The starting design was an antibody Fv, made of a heavy and a light variable domain, directed at a DUF4406 domain-containing protein from Marinifilaceae. All structures and outcomes described here came from computation, and none was measured experimentally.

Target sequence, possibly one domain of the protein: MKAKCYLSGPVSGRPSDMNAAQFAAAAIMAKDAFDVVNPTANISPDEEWAPAMIQCLQDLMGCEAILLLPGWIDSAGAKIERDFAERIGMRILKYEDLNPYLNECECDETLVYSGDYEACVMCGKVRKIETSKKAV

Starting design: VH: QVQLKESGPGLVAPSQSLSITCTVSGFSLRRKSVNWVRQPPGKGLEWLGMILFNGYTFYNSALKSRLSISKDNSKSQVFLKMNSLHTDDTARYYCARRFRRETGYWGQGTTLTVSS VL: DIQMTQSPASLSASVGETVTITCRASGNVSVHVAWYQQKQGKSPQLLVYYTSDLEDGVPSRFSGSGSGTQYSLKINSLQPEDFGSYYCQHESSTQRTFGGGTKLEIK

Here is the predicted structure of the unmutated complex.
């Protein structure tokens, strides 16, 4: 039975497709080792911050580990989740704990897409896809 | 230089199992994913599945009950196994690697004939 | 799963002509469409990715376009080396889907 791992990262103030791509990529990276809890799968983009935060903390309480996604340090919600996890003695992971080759990543391996955004499974970075031409 | 080479049994009877090996060089299977694609004679390309750098696998949903992809990182080998073969599984089988949103490295392919 | 319906299945054209090959997706696929060329007896070769971006070394007479569910590959001023088969492909995070192919023959 795999330990449950909660994904923690920035959500507010970003396009929903950007969040979806980043969290889905992190889920694929973590899936081999953990039973993954992805909070963005269950929270309406229209949900108010405080009720959403309470739901996230309830989901986090059911987990044995937290994975901090790139950009977590700039997110008020992710910092609250990380601090709570630390207080209750939960295992705290960063992306480099799952991928020792993080510094060699060319973001060309396994990519997760949502809308105009793509996220790299190996390093957790998300970017907007830009093309040289647009469709009619 | 990146290379992929498929090797397999060539001829297999119906209802038996297929095992094809993709031997790679010029890159590490710990850092790159590998895809399997097949092409029946005179027909189009069909994606079969892939194995990611971390060992996780995805399969074509129509074939997933019969497919298994695995690898040995230290031997630089990826394995495709398919059970319960039919004559419709007669095809050329390729392994291929992506590079930056591209499937730019293909093996030469190996032909499987399923015949009684 | 997304299906890619490619047309025409077969196409004859003369050198110097302009041809267009189309793919229709069964659902919205955003920019995640590629085009491959396969010459007889060879492995496929990538021409276009992200709908419209040319792979290095691909002649500028090739161009891709499309949005939503409709995608096209256009070959301007057809050359003898362009005959062969062409495939569109959609890729999602977990699936890859090829179109049925278009066999391009010189008239």
């Amino acid at each position: 039975m795999k330990a449950k791992c909660y994904l923690s990262g920035p959500v507010s103030g970003r396009p929903s497709d950007m969040n979806a791509a980043q969290f889905a990529a992190a889920a694929i990276m973590a899936k081999d080792a953990f039973d993954v809890v992805n909070p963005t799968a269950n929270i309406s983009p229209d949900e108010e911050w405080a009720p959403a935060m309470i739901q996230c903390l309830q989901d986090l309480m059911g987990c044995e580990a937290i994975l901090l996604l790139p950009g977590w340090i700039d997110s008020a919600g992710a910092k609250i989740e990380r601090d709570f996890a630390e207080r209750i003695g939960m295992r705290i992971l960063k992306y480099e704990d799952l991928n020792p080759y993080l510094n060699e990543c060319e973001c060309d391996e396994t990519l997760v897409y949502s809308g105009d955004y793509e996220a790299c499974v190996m390093c957790g970075k998300v970017r907007k896809i830009e093309t040289s031409k647009k469709a009619v | 230089q990146v290379q992929l080479k498929e090797s397999g049994p060539g001829l297999v009877a119906p209802s038996q199992s297929l095992s094809i090996t993709c031997t790679v060089s010029g890159f590490s299977l710990r850092r790159k994913s590998v895809n399997w694609v097949r092409q029946p004679p005179g027909k189009g390309l069909e994606w079969l599945g892939m194995i990611l750098f971390n060992g996780y696998t995805f399969y074509n949903s129509a074939l997933k009950s019969r497919l298994s992809i695995s690898k040995d990182n230290s031997k630089s080998q990826v394995f495709l196994k398919m059970n319960s073969l039919h004559t419709d599984d007669t095809a050329r089988y390729y392994c291929a690697r992506r590079f930056r949103r591209e499937t730019g490295y293909w093996g030469q392919g190996t032909t499987l004939t399923v015949s009684s | 799963d997304i299906q890619m319906t490619q047309s025409p299945a077969s196409l004859s054209a003369s050198v110097g002509e302009t041809v267009t090959i189309t793919c229709r997706a069964s659902g919205n696929v955003s920019v995640h469409v590629a085009w491959y060329q396969q010459k007889q007896g060879k492995s496929p070769q990538l021409l276009v990715y992200y709908t419209s971006d040319l792979e290095d070394g691909v002649p500028s007479r090739f161009s891709g376009s499309g949005s939503g569910t409709q995608y096209s590959l256009k070959i301007n001023s057809l050359q003898p080396e362009d005959f062969g088969s062409y495939y569109c492909q959609h890729e999602s995070s977990t699936q890859r889907t090829f179109g049925g192919g278009t066999k391009l023959e010189i008239k």

Numbering runs sequentially along each chain. Binder residues are marked heavy or light, and all others belong to the target.

The heavy chain sat against a helix and nearby loops of the target. In CDR-H1, heavy Arg31 lay against Tyr101 and formed a salt bridge with Glu104, heavy Lys32 paired with Asp108, and heavy Ser33 hydrogen-bonded to Glu109 and Thr110. In CDR-H2, heavy Leu52 met Thr110, heavy Phe53 covered Met29, Glu109, Val121 and Met122, and heavy Tyr56 and Phe58 rested on the helix at Lys31 and Ile28, respectively. From CDR-H3, heavy Arg101 reached Leu111 and Glu118, close to the like charge of Arg127.

The light chain faced the target's strands and C-terminal tail. Light His32, Glu91 and Ser93 gathered around Tyr113, light Val31 and Tyr50 met Ile129, and light Tyr50 and Asp53 hydrogen-bonded to Glu118 and the Ser132 backbone, respectively.

## Trial 1

Heavy Lys32Tyr with light Ser30His/His32Tyr was predicted to boost binding. Heavy Tyr32 gave up the lysine's salt bridge with Asp108 and lay against Glu109. Light Tyr32 kept the histidine's contact with Tyr113, added Ile129, and hydrogen-bonded to the backbone of Gly115 and Tyr117. Light His30, like the serine before it, only grazed the target, while heavy Arg101 no longer sat close to Arg127.

Tyrosine offers a broad ring and a hydroxyl, which plausibly suited the mixed nonpolar and backbone surface facing light position 32, although no edit was tested separately. All three were carried forward in the new running best.

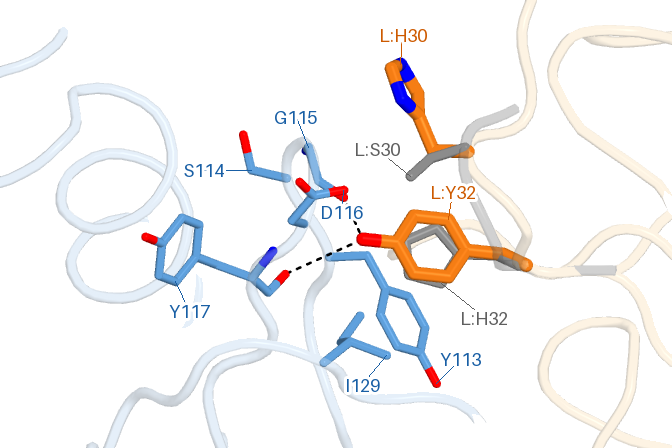
Light His32Tyr/Ser30His near target Tyr113, Gly115, Asp116, Tyr117 and Ile129, with old side chains in gray, new ones in orange and target residues in blue. Only one of the repeated predictions is pictured each time, with dashes for its possible hydrogen bonds; the text goes by what most predictions agree on, which may be fewer bonds.

## Trial 2

With light Glu91Gln, predicted binding was reduced. The CDR-L3 glutamate had lain against Tyr113 and hydrogen-bonded to it, whereas glutamine hardly reached it. The two side chains are similar in size, so the carboxylate may have been the better acceptor for the tyrosine hydroxyl. New light-chain contacts with Lys133 and Ala135 did not compensate, and the edit was dropped.

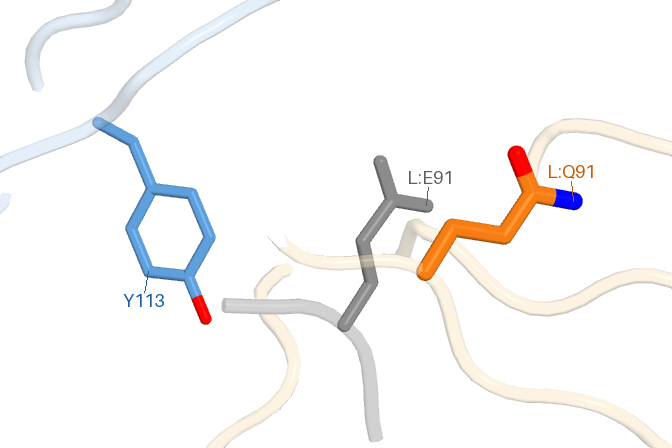
Light Glu91Gln beside target Tyr113.

## Trial 3

Computed binding went down with light Thr94Phe. The CDR-L3 threonine had made no consistent contact, while phenylalanine reached Ile28, Thr110, Leu111, Val112 and Val121. However, heavy Leu52 lost Thr110, light Ser93 lost Val112 and heavy Arg31 lost Met122. Although the largely nonpolar patch looked suitable for a ring, the ring may have displaced neighbors already using it. Threonine was retained.

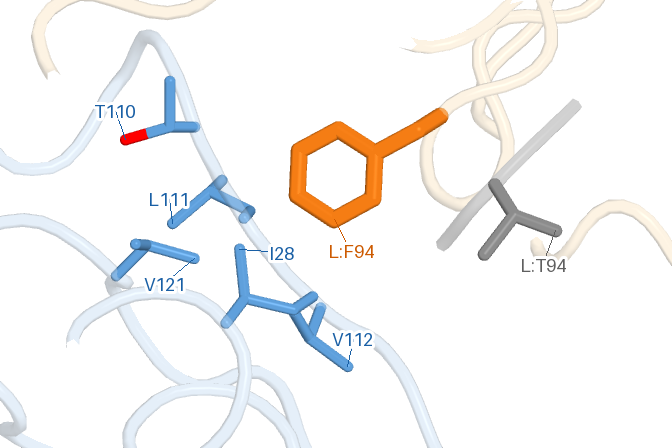
Light Thr94Phe among target Ile28, Thr110, Leu111, Val112 and Val121.

## Trial 4

Heavy Phe53Arg was predicted to diminish binding. Phenylalanine had covered the hydrophobic cluster of Met29, Val121 and Met122. Arginine instead formed salt bridges with Glu106, Asp108 and Glu109, and the binder settled differently, losing the hydrogen bonds from the heavy Ser33 backbone to Glu109 and from heavy Asn54 to the Ile28 backbone. Charge pairs on an exposed loop were apparently a poor exchange for nonpolar burial, and the running best stood.

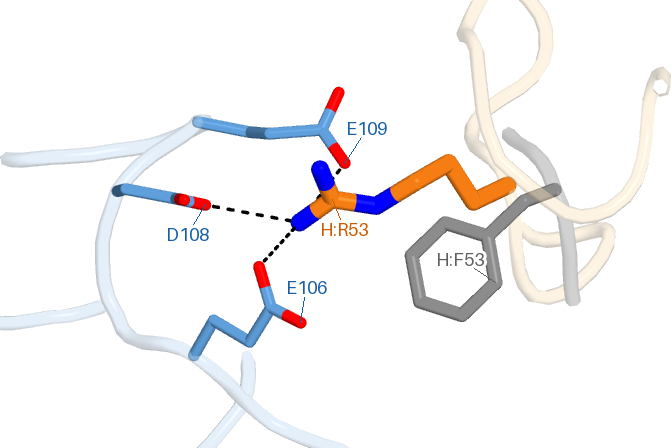
Heavy Phe53Arg with target Glu106, Asp108 and Glu109, the old binder laid onto the new pose.

## Trial 5

For heavy Leu52Thr, predicted binding was sharply reduced. Leucine had rested against Thr110, but the variant could not be placed reliably on the target, so its contacts were unknown. A shorter, more polar side chain that branches near the backbone may have failed to fill the space or to support CDR-H2. Leucine stayed.

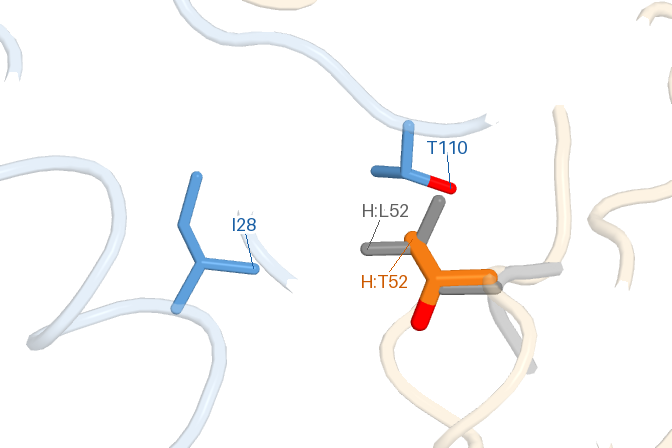
Heavy Leu52Thr laid onto the earlier design's pose, near target Ile28 and Thr110.

## Trial 6

Heavy Tyr56Gln/Arg101Ser with light Thr94Phe lowered computed binding. Heavy Gln56 kept the tyrosine's contact with Lys31 and added Ile28, and heavy position 101 had no persistent partner before or after. Light Phe94 again occupied the patch around Ile28 and Val112. Heavy Leu52 again lost Thr110, and heavy Asn54 lost its bond to the Met29 backbone. The pattern resembled that of light Thr94Phe alone, leaving the effect of the heavy edits unresolved. None was kept.

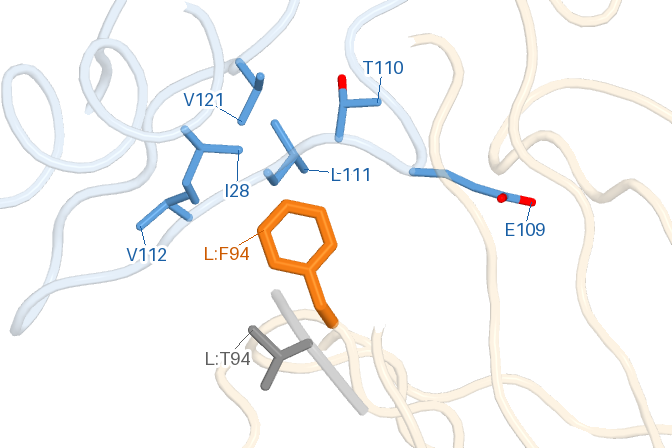
Light Thr94Phe with target Ile28, Glu109 to Val112, and Val121, the old binder laid onto the new pose.

## Trial 7

Heavy Ser33Arg was predicted to diminish binding greatly. Serine had hydrogen-bonded to Glu109 through both backbone and side chain, and also to Thr110. With arginine, no dependable arrangement of the complex emerged. The nearby acidic residues might seem to invite a positive charge, but such close-range bonding probably left no room for a long side chain. The edit was discarded.

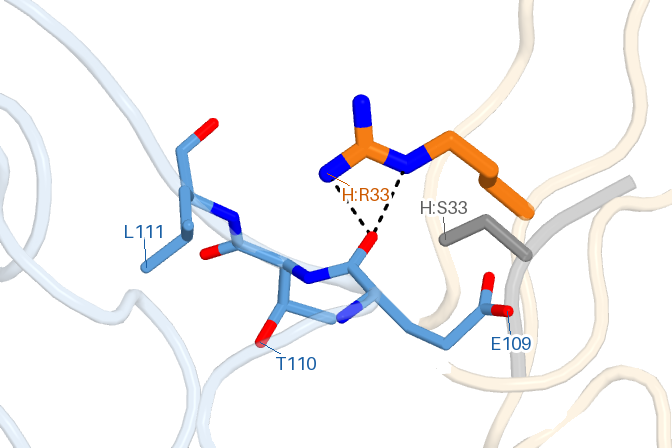
Heavy Ser33Arg beside target Glu109, Thr110 and Leu111.

## Trial 8

Predicted binding was reduced by heavy Tyr56Gln with light Glu55Val/Glu91Gln. Heavy Gln56 still met Lys31, as tyrosine had, and light position 55 stayed out of regular contact. Light Gln91 again lost the hydrogen bond to Tyr113 and most of its contact there. That edit had been unfavorable alone and could account for the result, though the others may have contributed. The running best was unchanged.

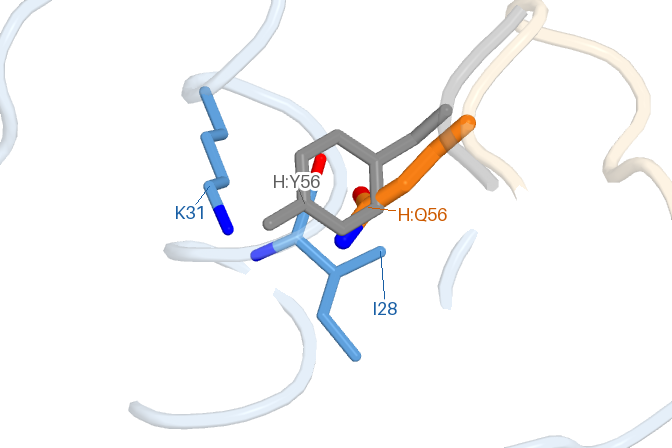
Heavy Tyr56Gln near target Ile28 and Lys31.

## Trial 9

When heavy Phe58Tyr/Arg98Lys was combined with light Glu91Trp, computed binding went down. Heavy Lys98 hydrogen-bonded to Tyr113 and the Glu109 backbone, where arginine had only skimmed the acidic loop. Light Trp91 preserved both the contact and the hydrogen bond with Tyr113. On the other hand, heavy Tyr58 loosened the phenylalanine's hold on Ile28, heavy Asn54 lost the Met29 backbone, and heavy Arg31 lost Met122. A weaker fit along the helix may have outweighed the gains, but no single edit could be blamed. All were dropped.

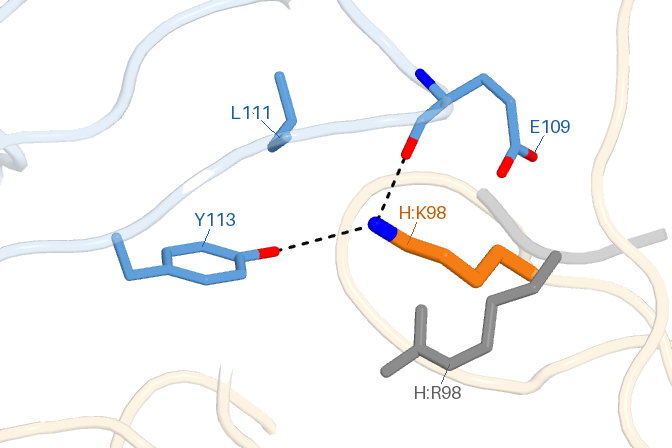
Heavy Arg98Lys with target Glu109, Leu111 and Tyr113.

## Trial 10

Heavy Ser33Asn with light Val31Leu/Ser93Asp produced a large fall in predicted binding. Heavy Asn33 lost the serine's hydrogen bonds to Glu109 and Thr110. Light Asp93 left Val112 and brought a negative charge near Glu109, while light position 31 remained marginal. The binder moved on the target, separating heavy Leu52 from Thr110 and heavy Phe53 from Val121. Together with trial 7, this suggested little tolerance for a larger residue at heavy position 33, although the light edits were not ruled out. The set was not adopted.

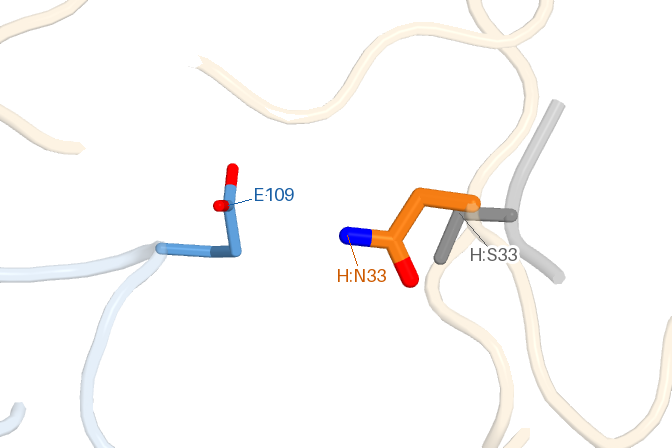
Heavy Ser33Asn beside target Glu109, the old binder laid onto the new pose.

## Trial 11

Computed binding dropped steeply with heavy Asn54Trp. In the running best, this CDR-H2 asparagine hydrogen-bonded to the backbone of Ile28 and Met29, and the variant gave no trustworthy complex. A compact amide can approach a helix backbone closely, whereas a bulky indole probably could not fit there or reproduce those bonds. Asparagine was retained.

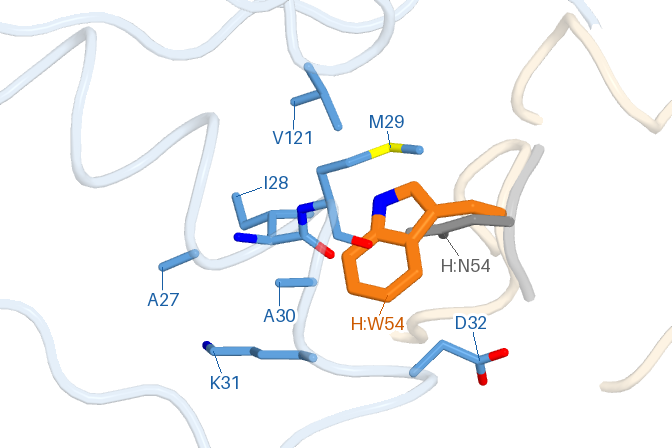
Heavy Asn54Trp laid onto the earlier design's pose, near target Ala27 to Asp32 and Val121.

## Trial 12

Heavy Phe53Trp/Asn54Arg with light Asp53Glu was predicted to diminish binding severely. The original residues had engaged, in order, the Met29, Val121 and Met122 cluster, the helix backbone, and Ser132. The variant's placement was too uncertain to assign new contacts. Enlarging adjacent CDR-H2 residues may have crowded the helix, consistent with trial 11, but their separate effects were unknown. Nothing was carried forward.

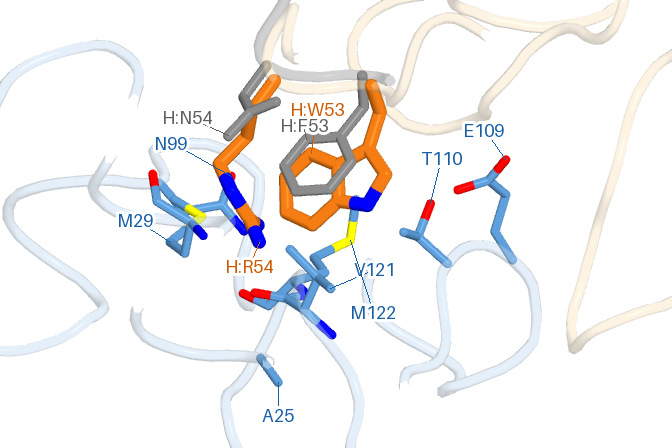
Heavy Phe53Trp/Asn54Arg laid onto the earlier design's pose, near target Met29, Glu109, Thr110, Val121 and Met122.

## Trial 13

Heavy Arg31Lys reduced predicted binding. In the running best, arginine bonded to the Glu104 backbone, formed a salt bridge with Asp108 and touched Met122. Lysine instead lay against Tyr101 and paired with the Glu104 side chain. Since the charge was conserved, the difference probably lay in arginine's longer reach and flat guanidinium group, which can bridge several partners. Arginine stayed.

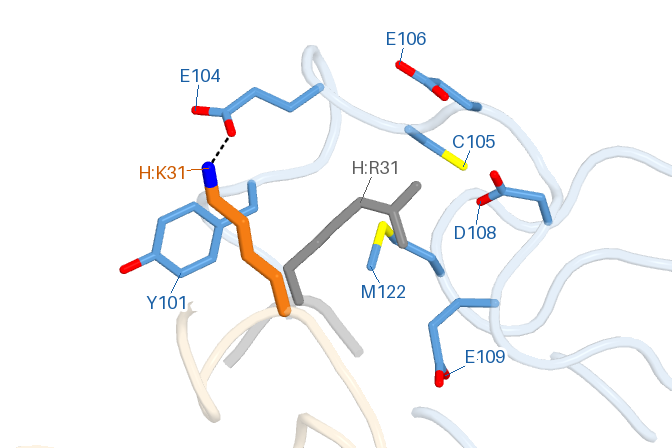
Heavy Arg31Lys with target Tyr101, Glu104, Glu106, Asp108, Glu109 and Met122.

## Trial 14

Computed binding went down for heavy Arg31Lys/Arg100Asn with light Tyr50Thr. Heavy Lys31 again paired with Glu104 and gave up Asp108 and Met122. Heavy Asn100 was peripheral, as the arginine had been. Light Thr50, presumably too short, lost the tyrosine's hydrogen bond to Glu118, and heavy Arg101 came close to Arg127 again. Any of these changes could have contributed, and the edits were set aside.

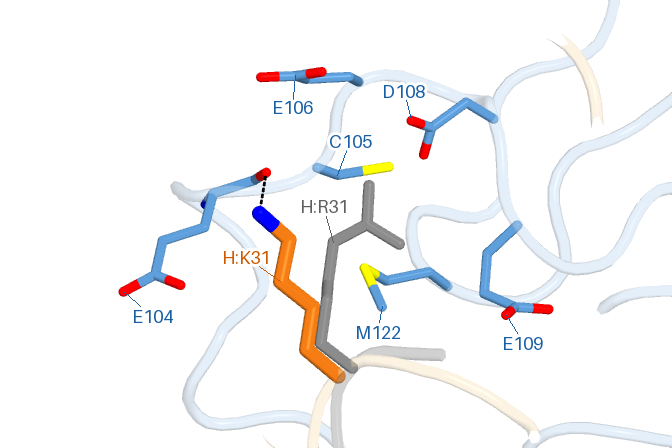
Heavy Arg31Lys near target Glu104, Glu106, Asp108, Glu109 and Met122.

## Trial 15

With heavy Arg100Met, predicted binding was reduced. The CDR-H3 arginine had only brushed Asp108 and Leu111, and methionine brushed Asp108. Heavy Arg98 gained contacts with Asp108 and Glu109, but heavy Glu102 now lay near the like charge of Asp108. Even with little direct contact, a positive residue here may have helped balance the acidic surroundings. The edit was dropped.

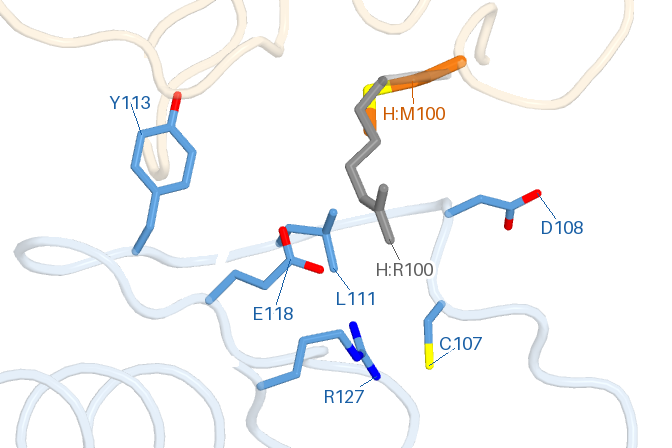
Heavy Arg100Met with target Cys107, Asp108, Leu111, Tyr113, Glu118 and Arg127.

## Trial 16

Heavy Thr103Leu improved predicted binding. Neither side chain made sustained contact with the target, so direct contacts did not explain the result. Nearby, however, heavy Arg98 now lay against Glu109, formed a salt bridge with it and hydrogen-bonded to Thr110. Leucine may have acted indirectly, settling CDR-H3 so that the arginine faced the acidic loop. The edit was carried forward in the new running best.

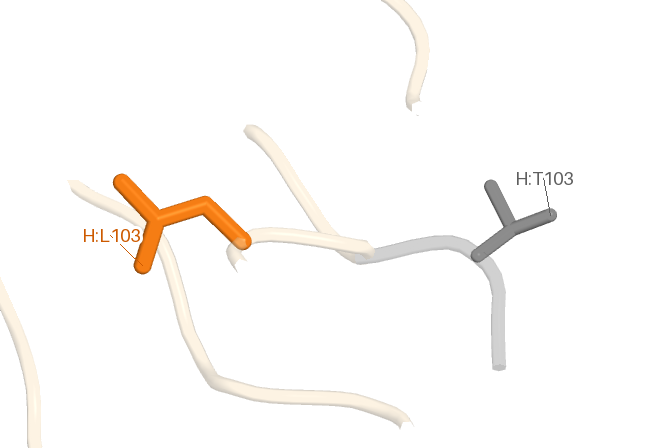
Heavy Thr103Leu, the old binder laid onto the new pose, with no target residue close enough to be drawn.

## Trial 17

Light Asp53Asn/Glu91Gln/Thr94Phe was predicted to diminish binding. In the running best, light Asp53 formed a salt bridge with Lys133, which the neutral asparagine traded for hydrogen bonds to Ser132. Light position 91 now made only faint contact with Tyr113 as either residue, and light Phe94 reached Ile28. Heavy Arg31 moved from Asp108 and Met122 to Glu104, and heavy Arg98 lost Thr110. The edits at 91 and 94 had each been unfavorable alone, so the cost of losing the aspartate remained uncertain. None was kept.

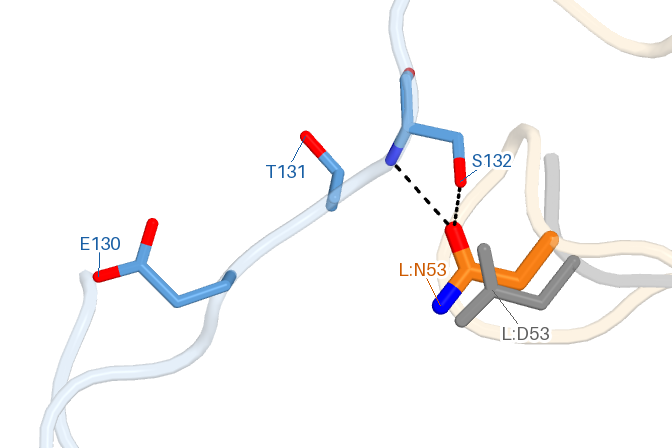
Light Asp53Asn with target Glu130, Thr131 and Ser132, the old binder laid onto the new pose.

## The resulting design

The best design overall was that of trial 16, carrying heavy Lys32Tyr/Thr103Leu and light Ser30His/His32Tyr. Its predicted binding was greatly improved over the start, and its modelled interface was of moderate confidence.

Final design: VH: QVQLKESGPGLVAPSQSLSITCTVSGFSLRRYSVNWVRQPPGKGLEWLGMILFNGYTFYNSALKSRLSISKDNSKSQVFLKMNSLHTDDTARYYCARRFRRELGYWGQGTTLTVSS VL: DIQMTQSPASLSASVGETVTITCRASGNVHVYVAWYQQKQGKSPQLLVYYTSDLEDGVPSRFSGSGSGTQYSLKINSLQPEDFGSYYCQHESSTQRTFGGGTKLEIK

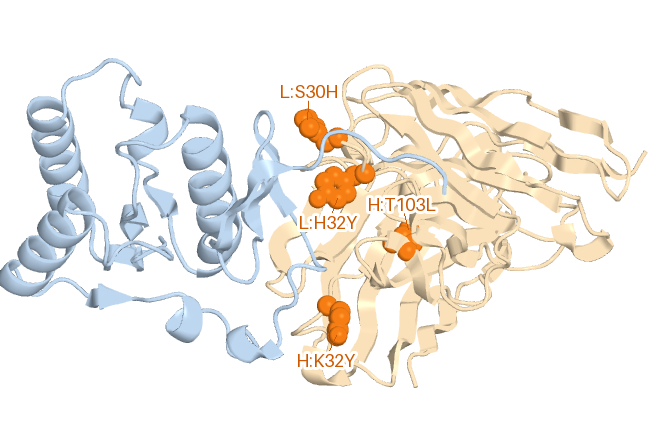
The whole final complex, with the target in pale blue, the binder in pale orange and side chains that differ from the start as orange spheres.

## What the predictions favored

On the helix side of the target, the predictions favored nonpolar residues of the existing size: heavy Phe53 over Met29, Val121 and Met122, heavy Leu52 against Thr110, and heavy Phe58 at Ile28. Beside them, compact heavy Asn54 bonded to the helix backbone. The acidic loop was best served by a small hydrogen-bonding serine at heavy position 33 and arginines at heavy 31 and 98, paired with Asp108 and Glu109. Heavy Arg100 was preferred to methionine nearby, and heavy Leu103 helped without touching the target.

Tyrosines at heavy and light position 32, against Glu109 and against Tyr113, Glu118 and Ile129 respectively, were favored as a set with light His30, which finally bonded to Gly115 and Asp116. Glutamate was preferred to glutamine at light 91, and light Val31, Tyr50 and Asp53 held the tail around Lys133.

The predictions argued against bulk at heavy 33 and 54, threonine at heavy 52, arginine at heavy 53, lysine at heavy 31 and phenylalanine at light 94. Extra contacts or salt bridges did not improve computed binding when they came at the expense of the close fit of CDR-H1 and CDR-H2.